# Fitting a minibinder to prophage minor tail protein Z

The target is prophage minor tail protein Z (GPZ) from Anaerotruncus colihominis, possibly just one domain of it. Its binding site combines an exposed strand with a largely hydrophobic set of helices.

Target sequence: MSSKTIKMQIRSYRKLIGDLRAIDERTAKAIKATVKDIKARAPSWISKAVVGVYNINKSEVTPASSSARRPQKKAASVRVSGETIDSIAITYMGRRLTPTHFDMKPKQRPWRSTKDERGRTVKRAKPYTVTAEIKGQRKGLGADVFLASSKGTGEIPFQRIGSGRTPIKAIKTLSVPQMLKNVQVEETIQGKLNEGLEERFNHHMSRQLGINIK

Starting 93-residue binder: MRRRRRGRDVVTFTVRISPAGQFFMLLVIFFFSGRLDPRRLRRAIRRVGDLLGFTREERRELERILRRFRRDPGEFYRELRRFFRRVERRLRR

The two are predicted to dock like this:
Amino acid sequence: MSSKTIKMQIRSYRKLIGDLRAIDERTAKAIKATVKDIKARAPSWISKAVVGVYNINKSEVTPASSSARRPQKKAASVRVSGETIDSIAITYMGRRLTPTHFDMKPKQRPWRSTKDERGRTVKRAKPYTVTAEIKGQRKGLGADVFLASSKGTGEIPFQRIGSGRTPIKAIKTLSVPQMLKNVQVEETIQGKLNEGLEERFNHHMSRQLGINIK
Amino acid sequence: MRRRRRGRDVVTFTVRISPAGQFFMLLVIFFFSGRLDPRRLRRAIRRVGDLLGFTREERRELERILRRFRRDPGEFYRELRRFFRRVERRLRR
């Protein structure tokens, strides 16, 4: 069966379902409850799918709580919308992230205390290589990558552009939306959305109709 | 304002109901609500069976399941659900 044929028939079929929805109050309630459940549950399914592939804290990819008393650090913003099954939309937006989000090591420039010629304590740099684990293998970010403080944050990795001390550029990896477009992650999410829809629809129809569905 | 958007990526997910899943929900709605006339139902069944590529055996099994509704609506629902899960798996292969 061709993908084009299936897509064309889906549009026709949705119109037929829409025609029936206005007829039965119990069915309308079941559909409405199903939509509510999917919207409430989808962000958790999405965050679980991301952390199954990418080494990022789940808390960074869940929706921000509007009731939080303190600022929440999120790697992306999340918008959930739609009041019908065919209009449900879960949107993630975000900028590319620094490697600090992916278990970067070391977290700050290493140093040790030593004595100078006059016996004064001074700090001496220790050699280091900056690494991160984005997807399950730890990798170096490059021999010329160094850690430095950025305004308002801890140390992040930089790389010099050209041969001089300046200009420098912060190292960026990928964004949450880019992680979500990974084929394995996207397929997991679509699978959970489809399975969740069926499960919740069956649940709410069972309750509205007073039947046992196992 | 557009300059602040240049560094942001966006992805949106929607629910993608398989044709089999949509037809399953349609039949449940029709039979429990009792609102659709039989001619429209028969035409819809034929059209969706053609679109989903039902085998001759699948068409016979579906008609058997639909007749079950009057005697045992709960078993009707369970059999219908199992039928469409089998159809969906066949279509993925």

The binder pairs a strand with target residues Ile90 to Gly94 and rests its helices near target Tyr13, Phe201 and Asn202. All structures and outcomes here come from computation, not laboratory measurement.

## The first helix, the pairing strand and the N-terminal loop

Q: Does Q22L affect how the binder holds the target?

A: It doesn't appear to: predicted binding is about the same. Gln22, in the binder's first helix, lies against target Tyr13. Leucine keeps that contact and adds target Ile17 to no evident benefit, so glutamine stays.

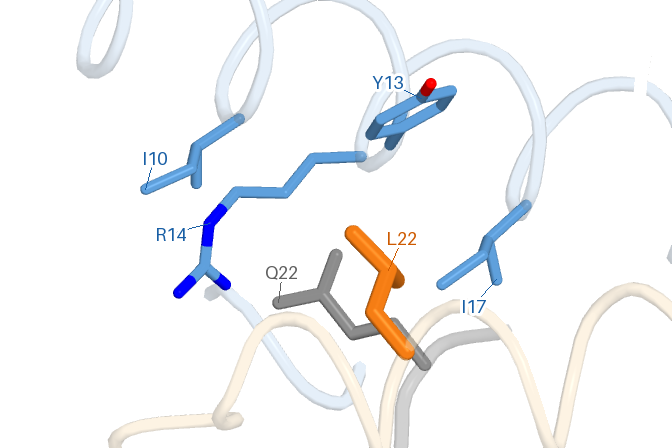
Q22L near target Tyr13 and Ile17, with the old side chain gray, the new one orange and target residues blue. Dashes in these pictures mark polar contacts in a single prediction; the text goes by what most predictions agree on, which may be fewer bonds.

Q: What is the expected outcome of F13V+R85K?

A: Binding likely improves, and both changes are kept. Binder position 13 retains its backbone pairing with target Ile90, but its side chain trades target Leu180 and Ile189 for Ile46. Small, strand-favoring valine may fit better. In the binder's fourth helix, both Arg85 and Lys85 only graze target Glu198. Neither change can be credited alone.

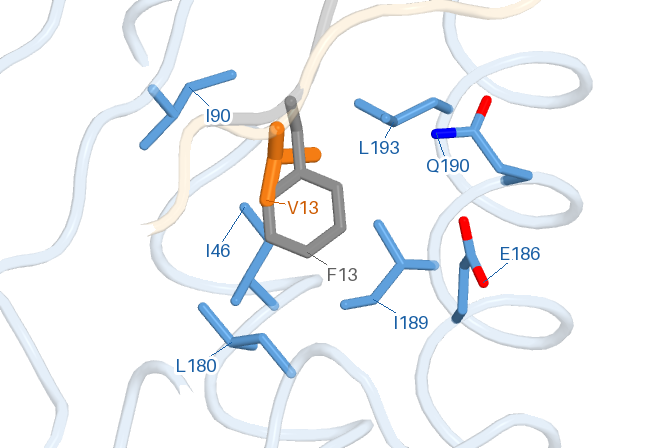
F13V among target Ile46, Ile90, Leu180 and Ile189.

Q: How does R2I compare with the best design so far?

A: It is predicted to outperform it, and is carried forward. Binder Arg2, in the N-terminal loop, has no lasting partner, whereas isoleucine settles against target Gln178 and Lys181. It plausibly uses their hydrocarbon portions, where arginine would face the lysine's like charge.

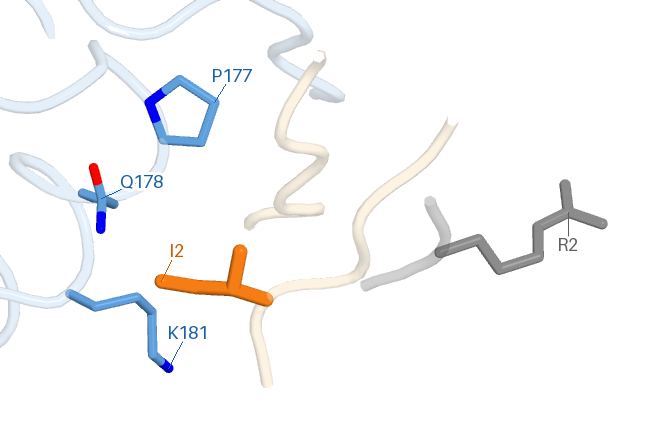
R2I beside target Gln178 and Lys181, with the old binder laid onto the new pose.

## The helical face and its rim

Q: Would switching to R47L+R81K improve binding?

A: No, it is a predicted setback. Binder Arg81 hydrogen-bonds to the backbone of target Ile213, while the shorter lysine loses that bond and only brushes target Glu198 and Asn202. This may explain the result, though R47L, which has no stable target contact before or after, could contribute.

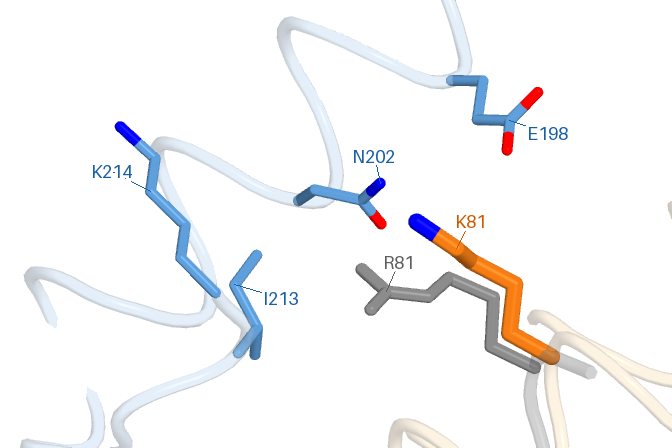
R81K near target Glu198, Asn202 and Ile213.

Q: Does P19V+F32Y make a difference?

A: It seems to: modelled binding weakens. In the binder's first helix, Pro19 touches target Ile6, and valine gives that up. Binder Tyr32 keeps phenylalanine's contacts with target Leu209 and Ile211 but brings a hydroxyl to a greasy patch. Either change could be responsible.

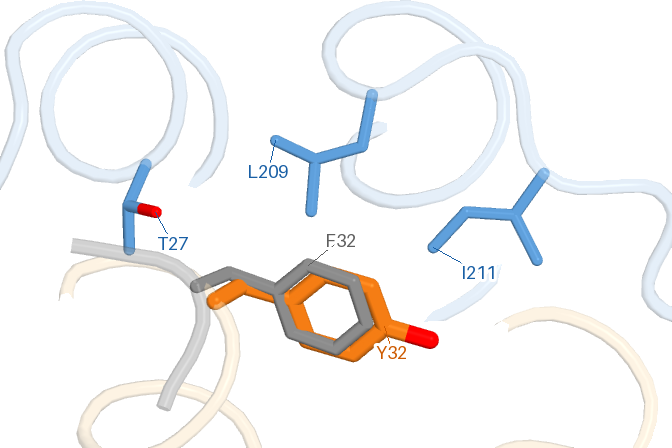
F32Y near target Thr27, Leu209 and Ile211.

Q: What should we expect from F24I+R47S+L52F?

A: Predicted binding is greatly impaired. Binder Phe24 rests against target Phe201, a contact isoleucine loses. Binder positions 47 and 52 remain off the interface, while binder Arg78 and Arg81 let go of target Ile213. Losing the aromatic pair is a plausible cause, but this mutant does not isolate it.

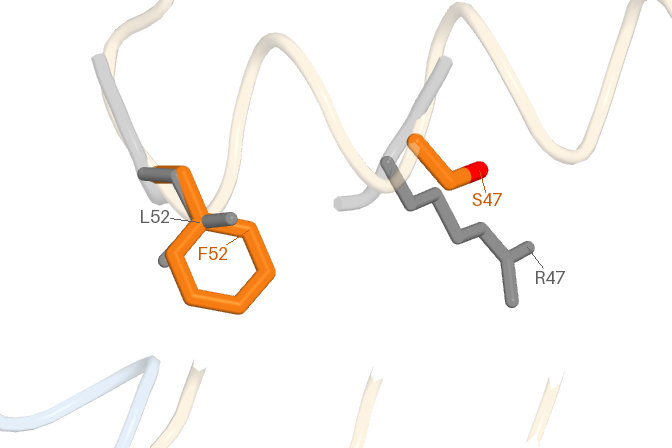
L52F and R47S, with the old binder laid onto the new pose and no target residue near enough to draw.

Q: How does F24Y measure up against the best design so far?

A: It is expected to underperform by a wide margin. Binder Tyr24 still meets target Phe201 and adds a hydrogen bond to target Asn202. However, binder Met25 loses target Ile85, and binder Ile29 leaves target Ile23 and Ile31 for Phe201. Accommodating the hydroxyl may shift the first helix, costing more than the new bond returns.

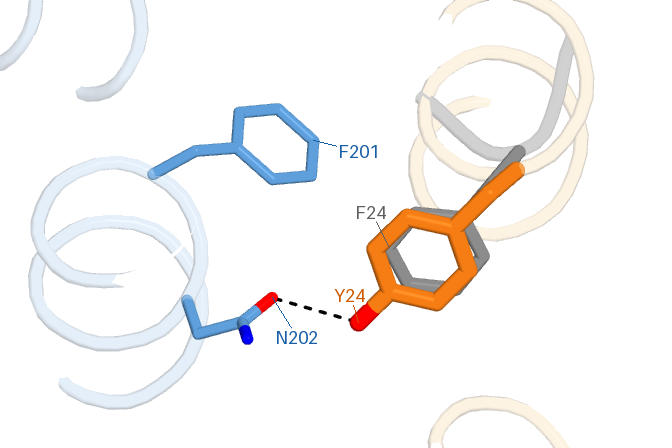
F24Y beside target Phe201 and Asn202.

Q: Would K85V give a better binder?

A: No, the computed setback is large. In the best design so far, binder Lys85 forms a salt bridge with target Glu198. Short, uncharged valine makes no lasting contact, which suggests that the charge pair matters.

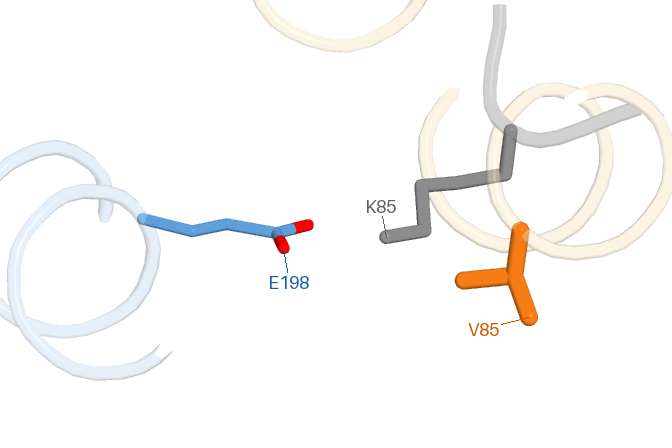
K85V near target Glu198.

Q: Does Q22T+L52F alter binding?

A: Apparently so: predicted binding weakens. Binder position 22 still touches target Tyr13 and binder position 52 stays off the target, so their contacts do not explain the result. Elsewhere, binder Ala44 loses target Leu16, and binder Arg81 loses its bond to target Ile213.

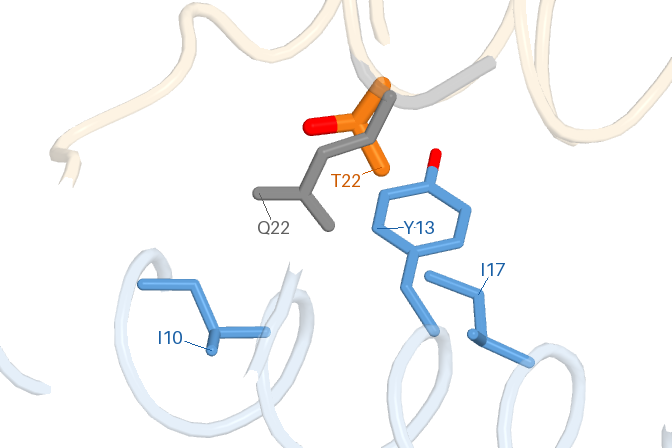
Q22T near target Ile10, Tyr13 and Ile17.

Q: What is the likely effect of Y77Q?

A: Modelled binding is far weaker. Tyr77, in the binder's fourth helix, hydrogen-bonds to target Asn202 and leans on target Ile211 and Ile213. Glutamine bonds to target Ser206 instead and loses Ile211, while binder Met25 and Ile29 also shed hydrophobic contacts. The ring may help seat the whole helical face.

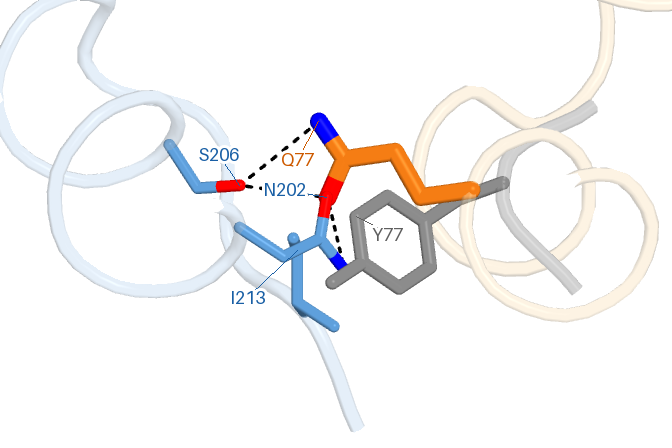
Y77Q near target Asn202, Ser206 and Ile213, with the old binder laid onto the new pose.

## The strand and the surfaces around it

Q: How does D9N fare against the best design so far?

A: It is predicted to underperform. Like aspartate, binder Asn9 pairs with the backbone of target Gly94 and hydrogen-bonds to target Ser175, and it also touches target Gln178. These contacts do not explain the loss, though removing a negative charge near target Arg96 might.

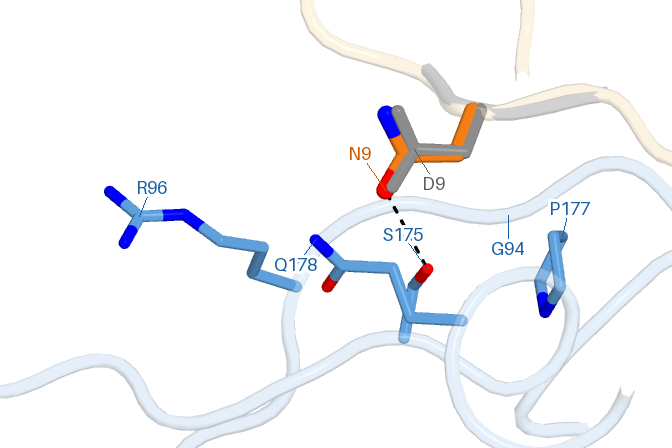
D9N near target Gly94, Arg96, Ser175 and Gln178.

Q: Would adopting V13L+R78F be an improvement?

A: No, the prediction is a step back. Binder Leu13 adds contact with target Ile189. Binder Phe78 lies against target Ile213 and Lys214 but cannot make arginine's hydrogen bond to the backbone of target Asn212. That loss, or extra bulk in the strand, may outweigh the added contact.

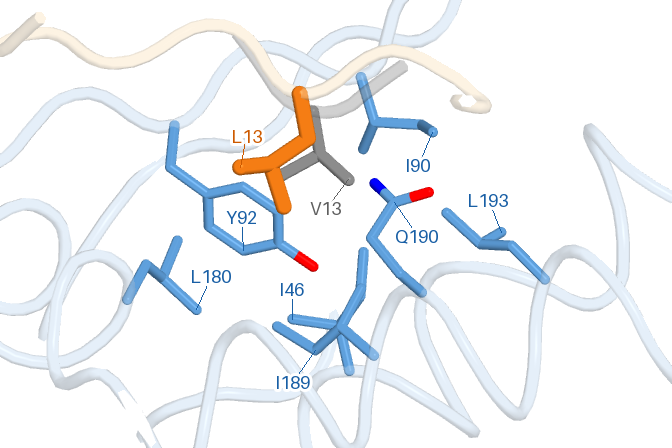
V13L among target Ile46, Ile90 and Ile189.

Q: Does L26F+K85Y influence binding?

A: It seems to: computed binding declines. Binder Phe26 keeps target Tyr13 and Leu16 but loses target Leu20, and binder Tyr85 forfeits the salt bridge with target Glu198. This agrees with K85V, although the two changes here cannot be separated.

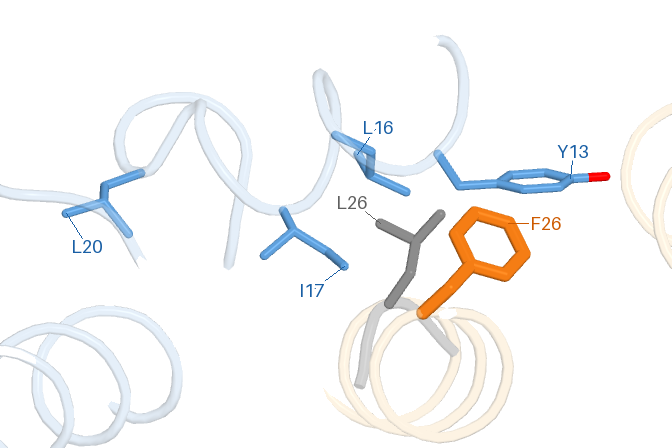
L26F beside target Tyr13, Leu16, Ile17 and Leu20.

Q: What outcome is expected for I2R+L51V?

A: Binding is likely impaired in the prediction. Restoring binder Arg2 removes the contacts with target Gln178 and Lys181, while binder position 51 touches target Gln9 either way. Given the earlier R2I result, the reversal is the likelier cause.

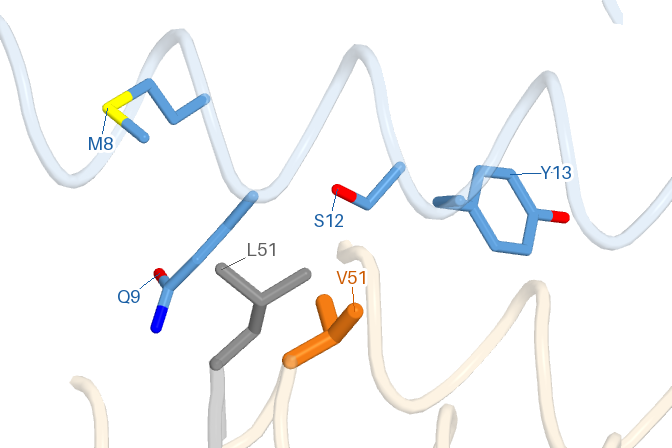
L51V near target Met8, Gln9, Ser12 and Tyr13.

Q: How does V13Y+Q22L compare with the best design so far?

A: It is expected to fall short. Binder Tyr13 leaves target Ile46 for target Leu180, Glu186 and Ile189, resembling the original phenylalanine, and hydrogen-bonds to the Leu180 backbone. Binder Leu22 still touches target Tyr13. Since Q22L alone is about neutral in the starting design, suspicion falls on the larger strand residue.

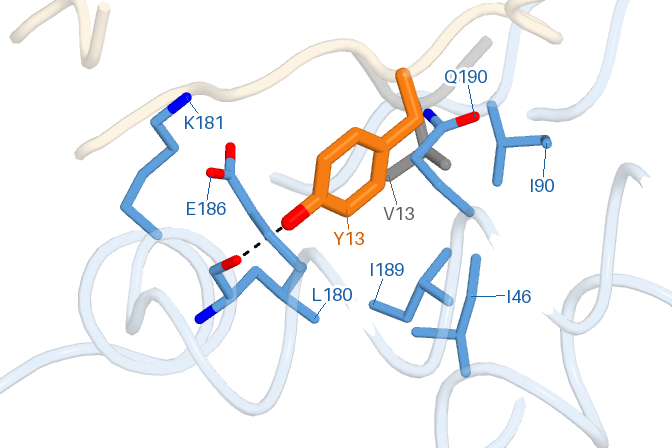
V13Y among target Ile46, Leu180, Glu186 and Ile189.

Q: Would moving to D9N+G21L+L91A improve binding?

A: Yes, an improvement is predicted, and all three changes are kept. Binder Gly21 has no stable contact, whereas leucine reaches target Leu197 and Glu198. Nearby, the backbone of binder Ser18 gains a hydrogen bond to target Asn194. Binder Asn9 again adds target Gln178, and binder position 91 stays off the interface. Because D9N alone is unfavorable, G21L is the likeliest contributor, perhaps filling a gap and steadying the first helix, but no mutant isolates it.

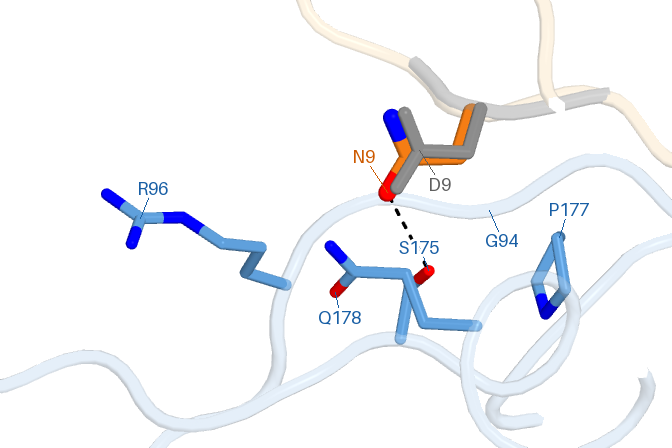
D9N beside target Gly94, Ser175, Pro177 and Gln178.

## The whole interface

The best design overall carries R2I+D9N+F13V+G21L+R85K+L91A and is predicted to bind far better than the start.

Final sequence: MIRRRRGRNVVTVTVRISPALQFFMLLVIFFFSGRLDPRRLRRAIRRVGDLLGFTREERRELERILRRFRRDPGEFYRELRRFFKRVERRARR

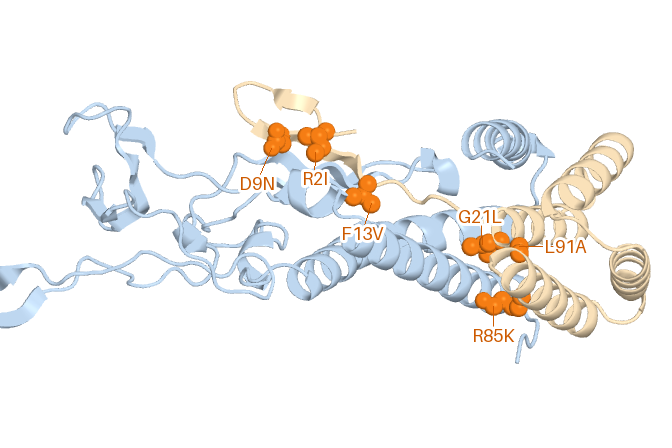
The final complex, with the target pale blue, the binder pale orange and side chains that differ from the start as orange spheres.

The predictions favor a binder strand whose positions 9, 11 and 13 pair with target Gly94, Tyr92 and Ile90. Compact valine appears to suit binder position 13, although every comparison with a larger residue includes a second change. Isoleucine is favored over arginine at binder position 2. At binder position 9, the isolated comparison favors aspartate, even though the final design carries asparagine.

On the helical face, they favor hydrophobic binder side chains around target Leu197 and Phe201: Phe24, Met25, Val28, Ile29 and probably Leu21. The binder's fourth helix supplies polar anchors, with Tyr77 bonding to target Asn202, Lys85 pairing with target Glu198 and, less certainly in importance, Arg78 and Arg81 holding the target's C-terminal backbone.

The predictions argue against a hydroxyl on binder Phe24, against removing the ring of binder Tyr77 and against neutralizing binder Lys85. A new hydrogen bond here seems a poor trade whenever it loosens the surrounding hydrophobic contacts.